Q: What is the target, and where does the binder sit on it? Here are the sequences.

Target: MPTPFESAQLNLQLFDLRRENVLREARHWFLFEFNPETFDELVNVIRSERNAAFRMVVGYWDMAASLVITGAIDGDAFRAAHGEIFGTFSKIHPFLAQFRTAVNEPEFCKHMEAVVLAAPDAEGILSRRREALRAAAKSRLTERRSSPAN

Starting minibinder, 67 residues: SESRLEKRLKEVAKENGITMDEVTKDNLLYDQVMEKDGNHDKVDLDEDEIDSLVAFLITFVKADKAQ

This is the structural model for those sequences.
């Protein structure tokens, strides 16, 4: 088992990794511009030029969560430092079972799912994060249409 | 002058009944966290990143005190 300090070092490395410019841009898009309301909308995004960004974000968080599942990182410390995982998973959660079946990958996002759902009131957190991100996305679209480009 | 990270850390520590001596004393993680604020080779920390670092550090201090 890693010491608390070793676990904390991994957490800081994960923090640094997600700040890499390409991944940071992909995470921004995922949180604030990607808001599927139906499974068909999710599939359309995956078939678009955004597939790479989608895969990169999901891959990062599932890999990071795997370090919690294997015991390399303490789960409470991980969730405190990486609260974005709840927002990220909130966009996939409603479609996850259908997606796993459609792509024949029953273990897609299994680590992210396990880590997120272990939190107290996980379903409540996911619901509130999904609604907050939906509201933020609608505000950005309205601003772009109401405030013409200069 | 005091950075946004420093201000937020002090606010959250106070809210959790944690002194700044507890946050900073013999704490290599504090130094590593604060280094992320002053790195001119990287994009500035946004508000969510500041919240993440503060929560991370406060959680570590709380766990250490419980030992």
């Amino acid at each position: 088992m890693p010491t608390p300090f070793e676990s904390a070092q991994l957490n800081l490395q994960l923090f640094d990794l997600r700040r890499e410019n390409v991944l940071r841009e992909a995470r921004h898009w995922f949180l604030f511009e990607f808001n599927p309301e139906t499974f068909d909308e999710l599939v359309n995004v995956i078939r678009s030029e955004r597939n790479a960004a989608f895969r990169m974000v999901v891959g990062y968080w599932d890999m990071a969560a795997s370090l919690v599942i294997t015991g390399a990182i303490d789960g409470d410390a991980f969730r405190a430092a990486h609260g974005e995982i709840f927002g990220t998973f909130s966009k996939i959660h409603p479609f996850l079972a259908q997606f796993r079946t459609a792509v024949n990958e029953p273990e897609f996002c299994k680590h992210m799912e396990a880590v997120v759902l272990a939190a107290p009131d996980a379903e409540g957190i996911l619901s509130r994060r999904r609604e907050a991100l939906r509201a933020a996305a609608k505000s950005r679209l309205t601003e772009r249409r109401s405030s013409p480009a200069n | 002058s005091e950075s946004r990270l420093e201000k937020r850390l002090k606010e959250v520590a106070k809210e959790n009944g944690i002194t700044m001596d507890e946050v900073t004393k013999d704490n290599l993680l504090y130094d590593q966290v604060m280094e992320k604020d002053g790195n001119h080779d990287k994009v500035d920390l946004d508000e969510d990143e500041i919240d993440s670092l503060v929560a991370f550090l406060i959680t570590f201090v709380k766990a250490d005190k419980a030992q």

A: The target is a bacterial FCD domain-containing protein. Its site is helical, with a largely nonpolar patch (P4, F5, A8, L12, F15, A77, A80, A81) and polar or charged residues alongside (Q9, N11, D16, R18, R19, R24). The binder meets it with helices 3 and 4 and the loop between them. All structures and binding outcomes here are computed, and none is measured. Each variant is built on and compared with the current lead, initially the starting design.

Q: Is predicted binding gained or reduced with K36→E?

A: Greatly reduced. Binder K36, on helix 3, lies against target L12 and F15 and forms a salt bridge with target D16. The variant has no reliable pose, but putting a negative charge opposite an aspartate plausibly turns attraction into repulsion.

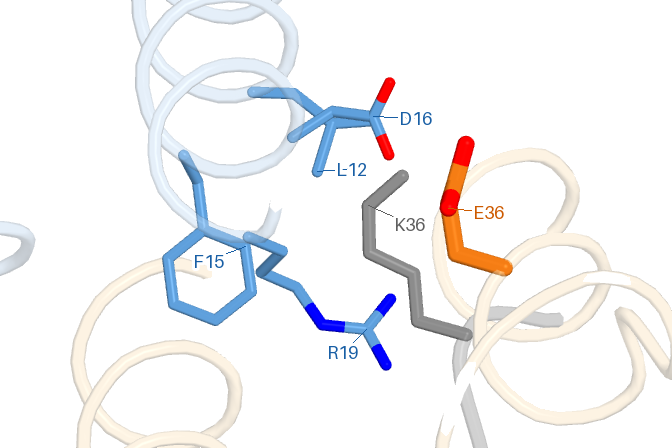
K36→E, with the old side chain in gray, the new one in orange, and target L12, F15, D16 and R19 in blue. Only one of the repeated predictions is pictured each time, with dashes for its possible hydrogen bonds; a bond that most other predictions lack is treated as absent in the text.

Q: Which direction does the modelled affinity move with L45→Q + F60→W?

A: Steeply downward. Binder L45, in the loop, rests on target F15, while binder F60, on helix 4, covers target P4 and A8. The variant cannot be placed with confidence. Glutamine's polarity or tryptophan's bulk could be responsible, and the pair does not separate them.

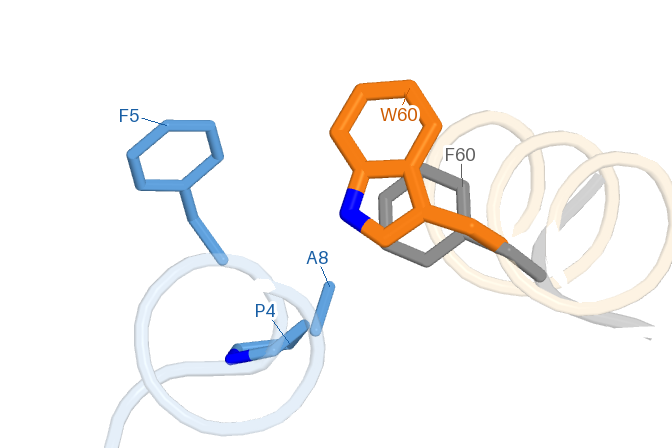
F60→W beside target P4, F5 and A8.

Q: Good or bad for predicted binding: V33→M?

A: Very bad. Binder V33, on helix 3, only grazes target L12. The longer methionine may crowd the interface or the binder's own fold, but no dependable pose emerges, and so light a contact does not explain the drop.

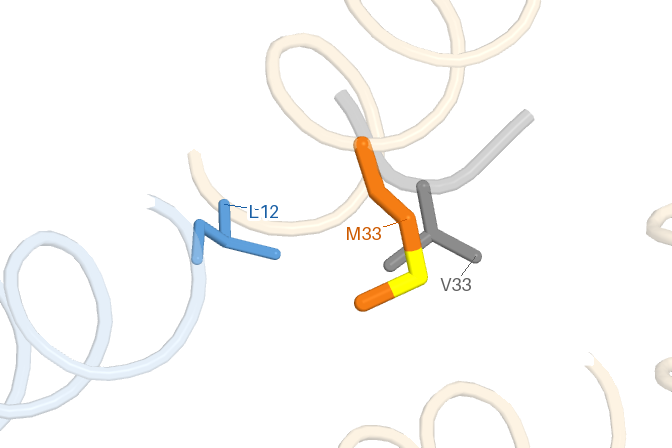
V33→M beside target L12.

Q: Is L45→V + E49→D expected to improve or spoil binding?

A: To spoil it. Binder L45 touches target F15, and binder E49, on helix 4, lies against target F15 and R19 while forming salt bridges with R19 and R24. Both replacements keep the chemistry but shorten the side chain, so lost reach is a possible cause. The new arrangement is uncertain.

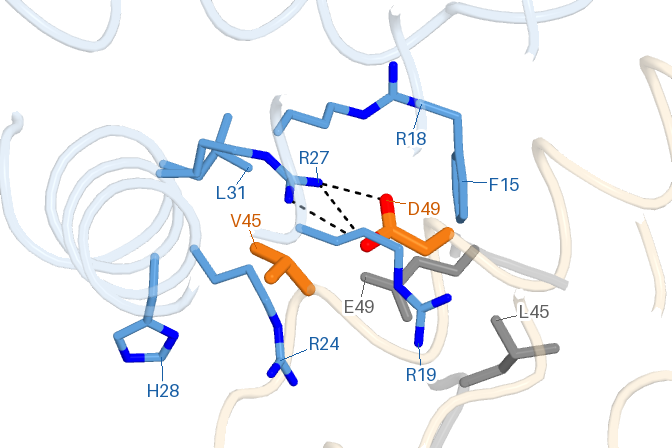
L45→V + E49→D, with target residues including F15, R18, R19 and R24.

Q: Is computed binding gained or reduced with Q32→F + E49→V?

A: Sharply reduced. Binder Q32, on helix 3, hydrogen-bonds to target Q9 and touches target L12. Phenylalanine cannot make that bond, nor can valine make binder E49's salt bridges. No trustworthy pose results, and neither replacement can be singled out.

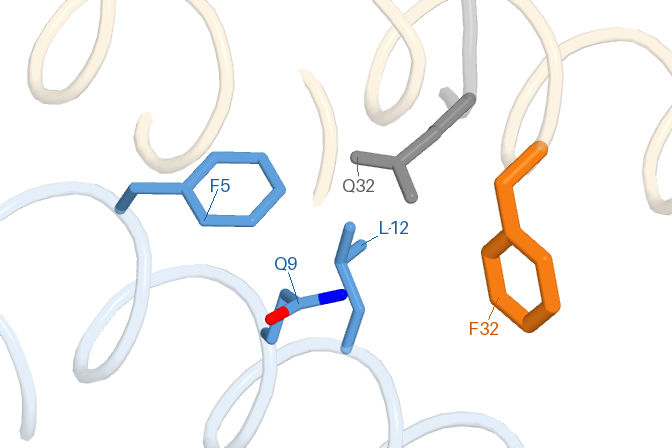
Q32→F beside target F5, Q9 and L12.

Q: Which way does predicted affinity move with F56→K + Q67→L?

A: Downward. Binder F56, on helix 4, sits among target A8, N11, L12 and A81, whereas the binder's terminal Q67 just brushes target P4. A charge in that mostly nonpolar pocket is a plausible cost, though it is not isolated and the variant's placement is unresolved.

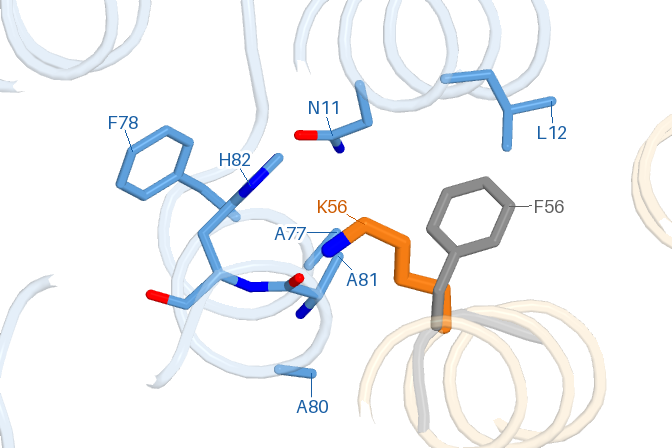
F56→K, laid onto the earlier design's pose, with target residues including N11, L12, A77 and A81.

Q: Good or bad for modelled binding: D46→E?

A: Neither, so the starting design is still the current lead. Binder D46, in the loop, forms a salt bridge with target R24. Glutamate preserves it and also leans against the arginine, with no evident benefit from the extra length.

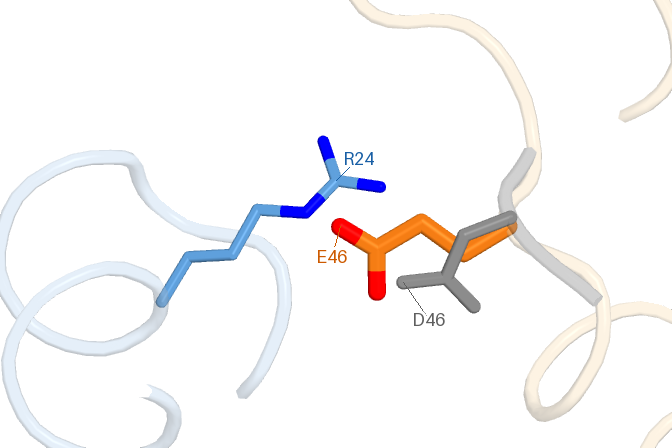
D46→E beside target R24.

Q: Does F60→Y tend to improve or spoil predicted binding?

A: It improves it, and this variant becomes the current lead. Binder F60 covers target P4 and A8, yet the tyrosine has no stable target contact here. Elsewhere, binder D41 gains a salt bridge with target R19. These contacts do not clearly explain why an added hydroxyl helps.

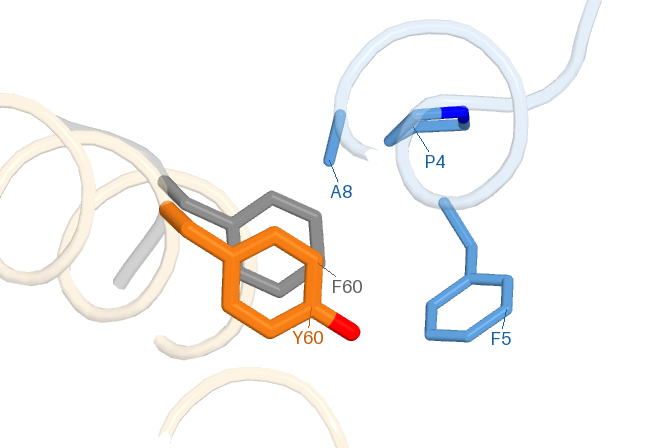
F60→Y with target P4, F5 and A8.

Q: Is predicted binding gained or reduced with F56→I?

A: Gained, by a large margin, so I56 joins Y60 in the current lead. Isoleucine meets the same target residues as phenylalanine: A8, N11, L12 and A81. Binder Y60 now settles on target F5 and A8, and binder A63 on target P4. Meanwhile, binder L28 and L29 leave target F5, and binder D41 loses its salt bridge. The smaller, branched side chain may let helix 4 sit more snugly.

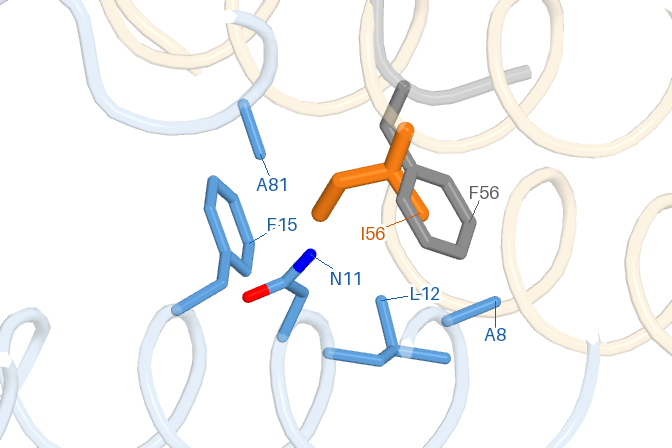
F56→I among target A8, N11, L12, F15 and A81.

Q: Which direction does the computed affinity move with L45→A?

A: Downward. In the current lead, binder L45 only skims target F15 and R19, and alanine makes no lasting contact. Binder K36 gains a backbone hydrogen bond to target R19, but the binder's loop loses the backbone bonds from V43 to target R19 and D44 to target R24, along with D46's salt bridge. The leucine probably helps hold the loop in shape.

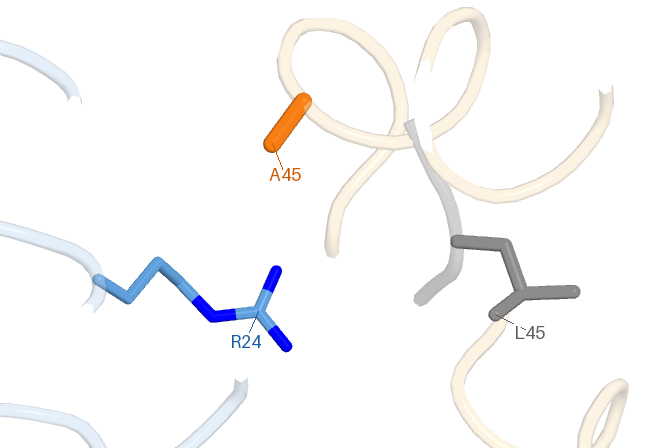
L45→A with target R24, the old binder laid onto the new pose.

Q: Good or bad for expected binding: E49→Y?

A: Bad. Tyrosine still lies against target F15 and R19 but gives up the salt bridges to R19 and R24. Binder V43 and D44 also lose their hold on those arginines. This suggests that packing cannot substitute for a negative charge here.

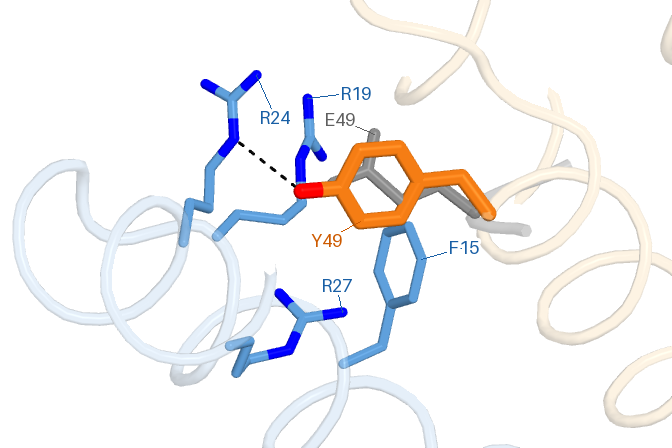
E49→Y with target F15, R19, R24 and R27.

Q: Is D37→Y + H40→D predicted to improve or spoil binding?

A: To improve it, and both enter the current lead. Neither original residue has a persistent target contact. Binder Y37, on helix 3, now lies against target F15 and R19 and hydrogen-bonds to target D16, while binder D40, in the loop, stays unengaged. Target L12 gains binder V33 as a partner and loses binder Q32 and K36, and binder V43 loses its backbone bond to target R19. Tyrosine's ring and hydroxyl seem suited to this mixed surface, although the gain belongs to the pair.

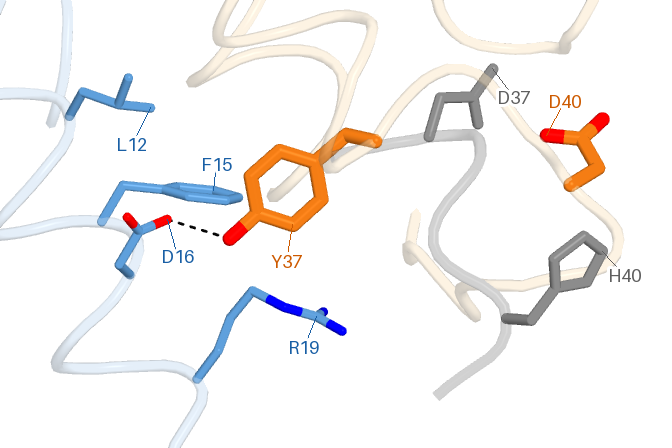
D37→Y + H40→D with target L12, F15, D16 and R19.

Q: Is modelled binding gained or reduced with L29→V + L53→V?

A: Neither; it is about unchanged, and the leucines stay. On helix 3, binder V29 keeps target A8 and adds F5. On helix 4, binder V53 keeps target F15. Binder L45 also picks up target R19, and binder I56 target L12, so small adjustments appear to accommodate the shorter nonpolar side chains.

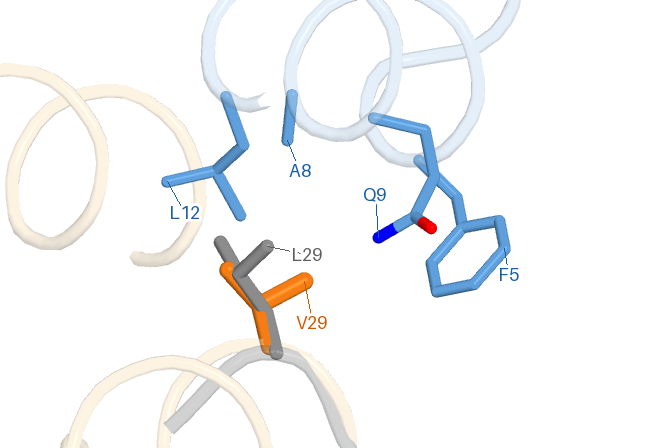
L29→V with target F5, A8, Q9 and L12.

Q: Which way does predicted affinity move with Q32→Y?

A: It stays roughly put, as does the current lead. The hydrogen bond switches from target Q9 to target D16. Binder L29 shifts from target A8 to F5 and L12, and binder I56 also meets target L12. It looks like an even trade.

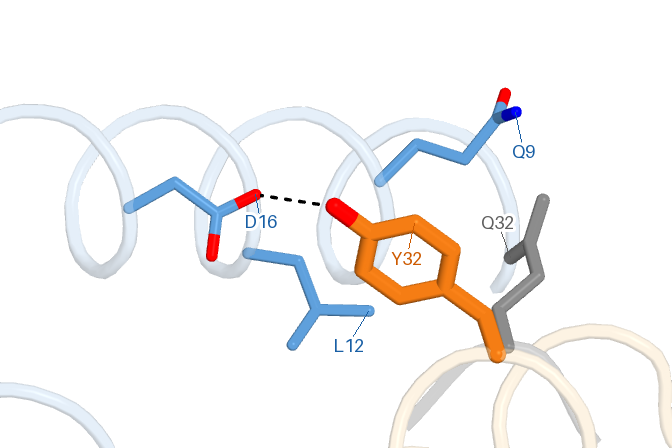
Q32→Y with target Q9, L12 and D16.

Q: Good or bad for computed binding: L28→F?

A: Neither good nor bad, and it is not kept. Leucine and phenylalanine alike only graze target F5 from this position on binder helix 3, so the ring finds no additional grip.

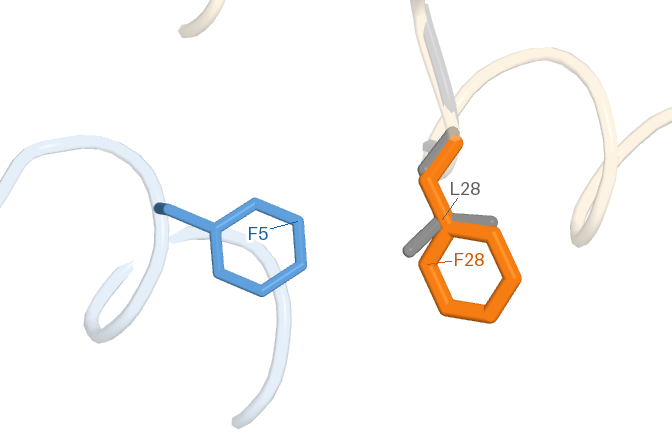
L28→F beside target F5.

Q: Does T24→S + D48→E tend to improve or spoil modelled binding?

A: It seems to do neither, so the current lead stands. Binder position 24, on helix 2, has no regular target contact either way. On helix 4, binder D48 is likewise unengaged, but E48 forms salt bridges with target R18 and R27. It also presses against target E84, whose like charge may cancel the benefit.

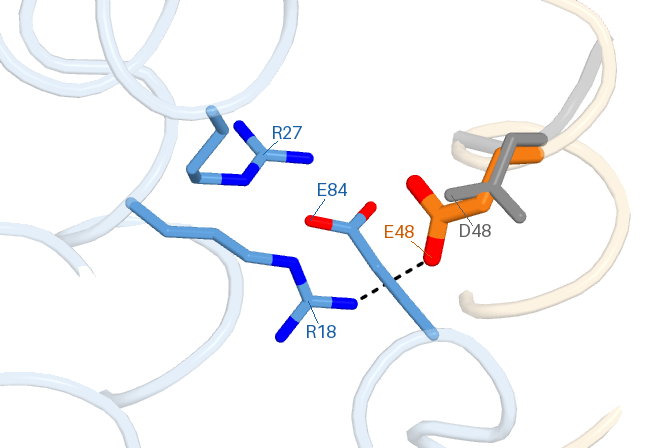
D48→E with target R18, R27 and E84.

Q: Is predicted binding gained or reduced with D44→Y?

A: Neither, and the aspartate stays. This binder loop residue has a backbone hydrogen bond to target R24 before and after the replacement, which may be why its side chain matters little.

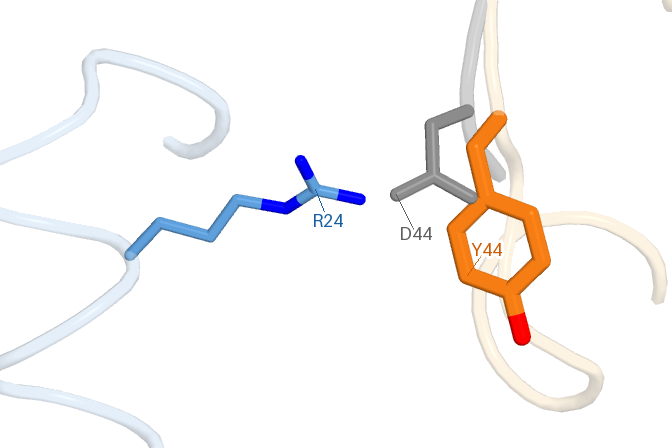
D44→Y beside target R24.

Q: Which direction does the expected affinity move with D44→E?

A: Essentially nowhere, leaving the current lead in place. Binder E44 retains the backbone hydrogen bond to target R24 and adds another to target R19, without a discernible advantage.

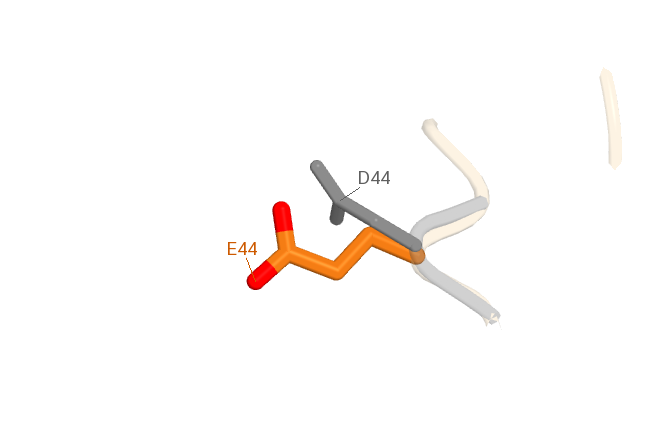
D44→E, with no target residue near enough to be drawn.

Q: Good or bad for predicted binding: L53→K?

A: Very bad. Binder L53 rests on target F15, and lysine lies against both target L12 and F15. Binder L29 and I56 gain contact with target F5 and L12 respectively, but binder Y37 and E49 stop packing against target R19. The likely cost is burying a charge against nonpolar side chains.

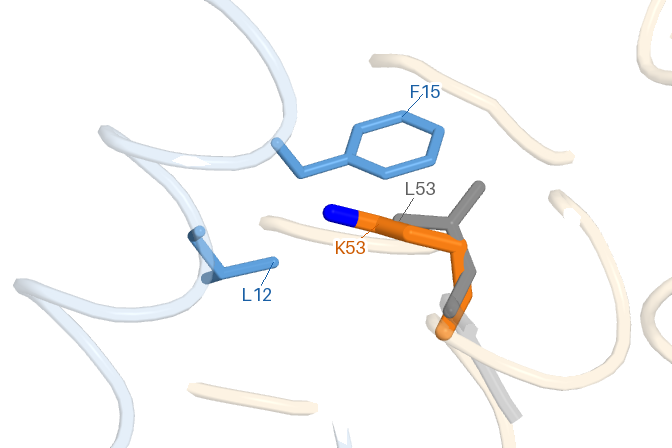
L53→K beside target L12 and F15.

Q: Which design comes out best overall?

A: The one carrying D37→Y + H40→D + F56→I + F60→Y. It is predicted to bind far better than the start, and its interface is modelled with confidence.

Its sequence: SESRLEKRLKEVAKENGITMDEVTKDNLLYDQVMEKYGNDDKVDLDEDEIDSLVAILITYVKADKAQ

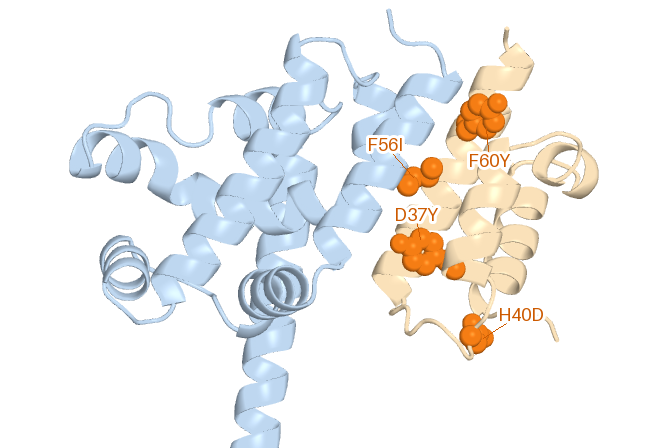
The whole final complex, with the target in pale blue, the binder in pale orange and the side chains that differ from the start as orange spheres.

Q: What does this target want from a binder?

A: The predictions favor a nonpolar face on binder helix 4. That means an aliphatic residue at 53 against target F15, isoleucine over phenylalanine at 56 against target N11 and A81, and tyrosine at 60 across target P4, F5 and A8. On binder helix 3, they favor valine at 33 against target L12, lysine at 36 opposite target D16, and tyrosine at 37 against target F15, D16 and R19, though that tyrosine is assessed only together with binder D40.

At the charged edge, they favor glutamate at binder 49 for target R19 and R24, with leucine at binder 45 apparently supporting the loop. Binder S52, never varied, hydrogen-bonds to target R18 and the backbone of target A81. Binder positions 24, 28, 29, 44, 46 and 48 tolerate the replacements tried, as 32 does tyrosine.

The predictions argue against reversing the binder's charge at 36, removing it at 49, putting methionine at 33, trimming 45 to alanine, or introducing lysine at 53 and probably at 56.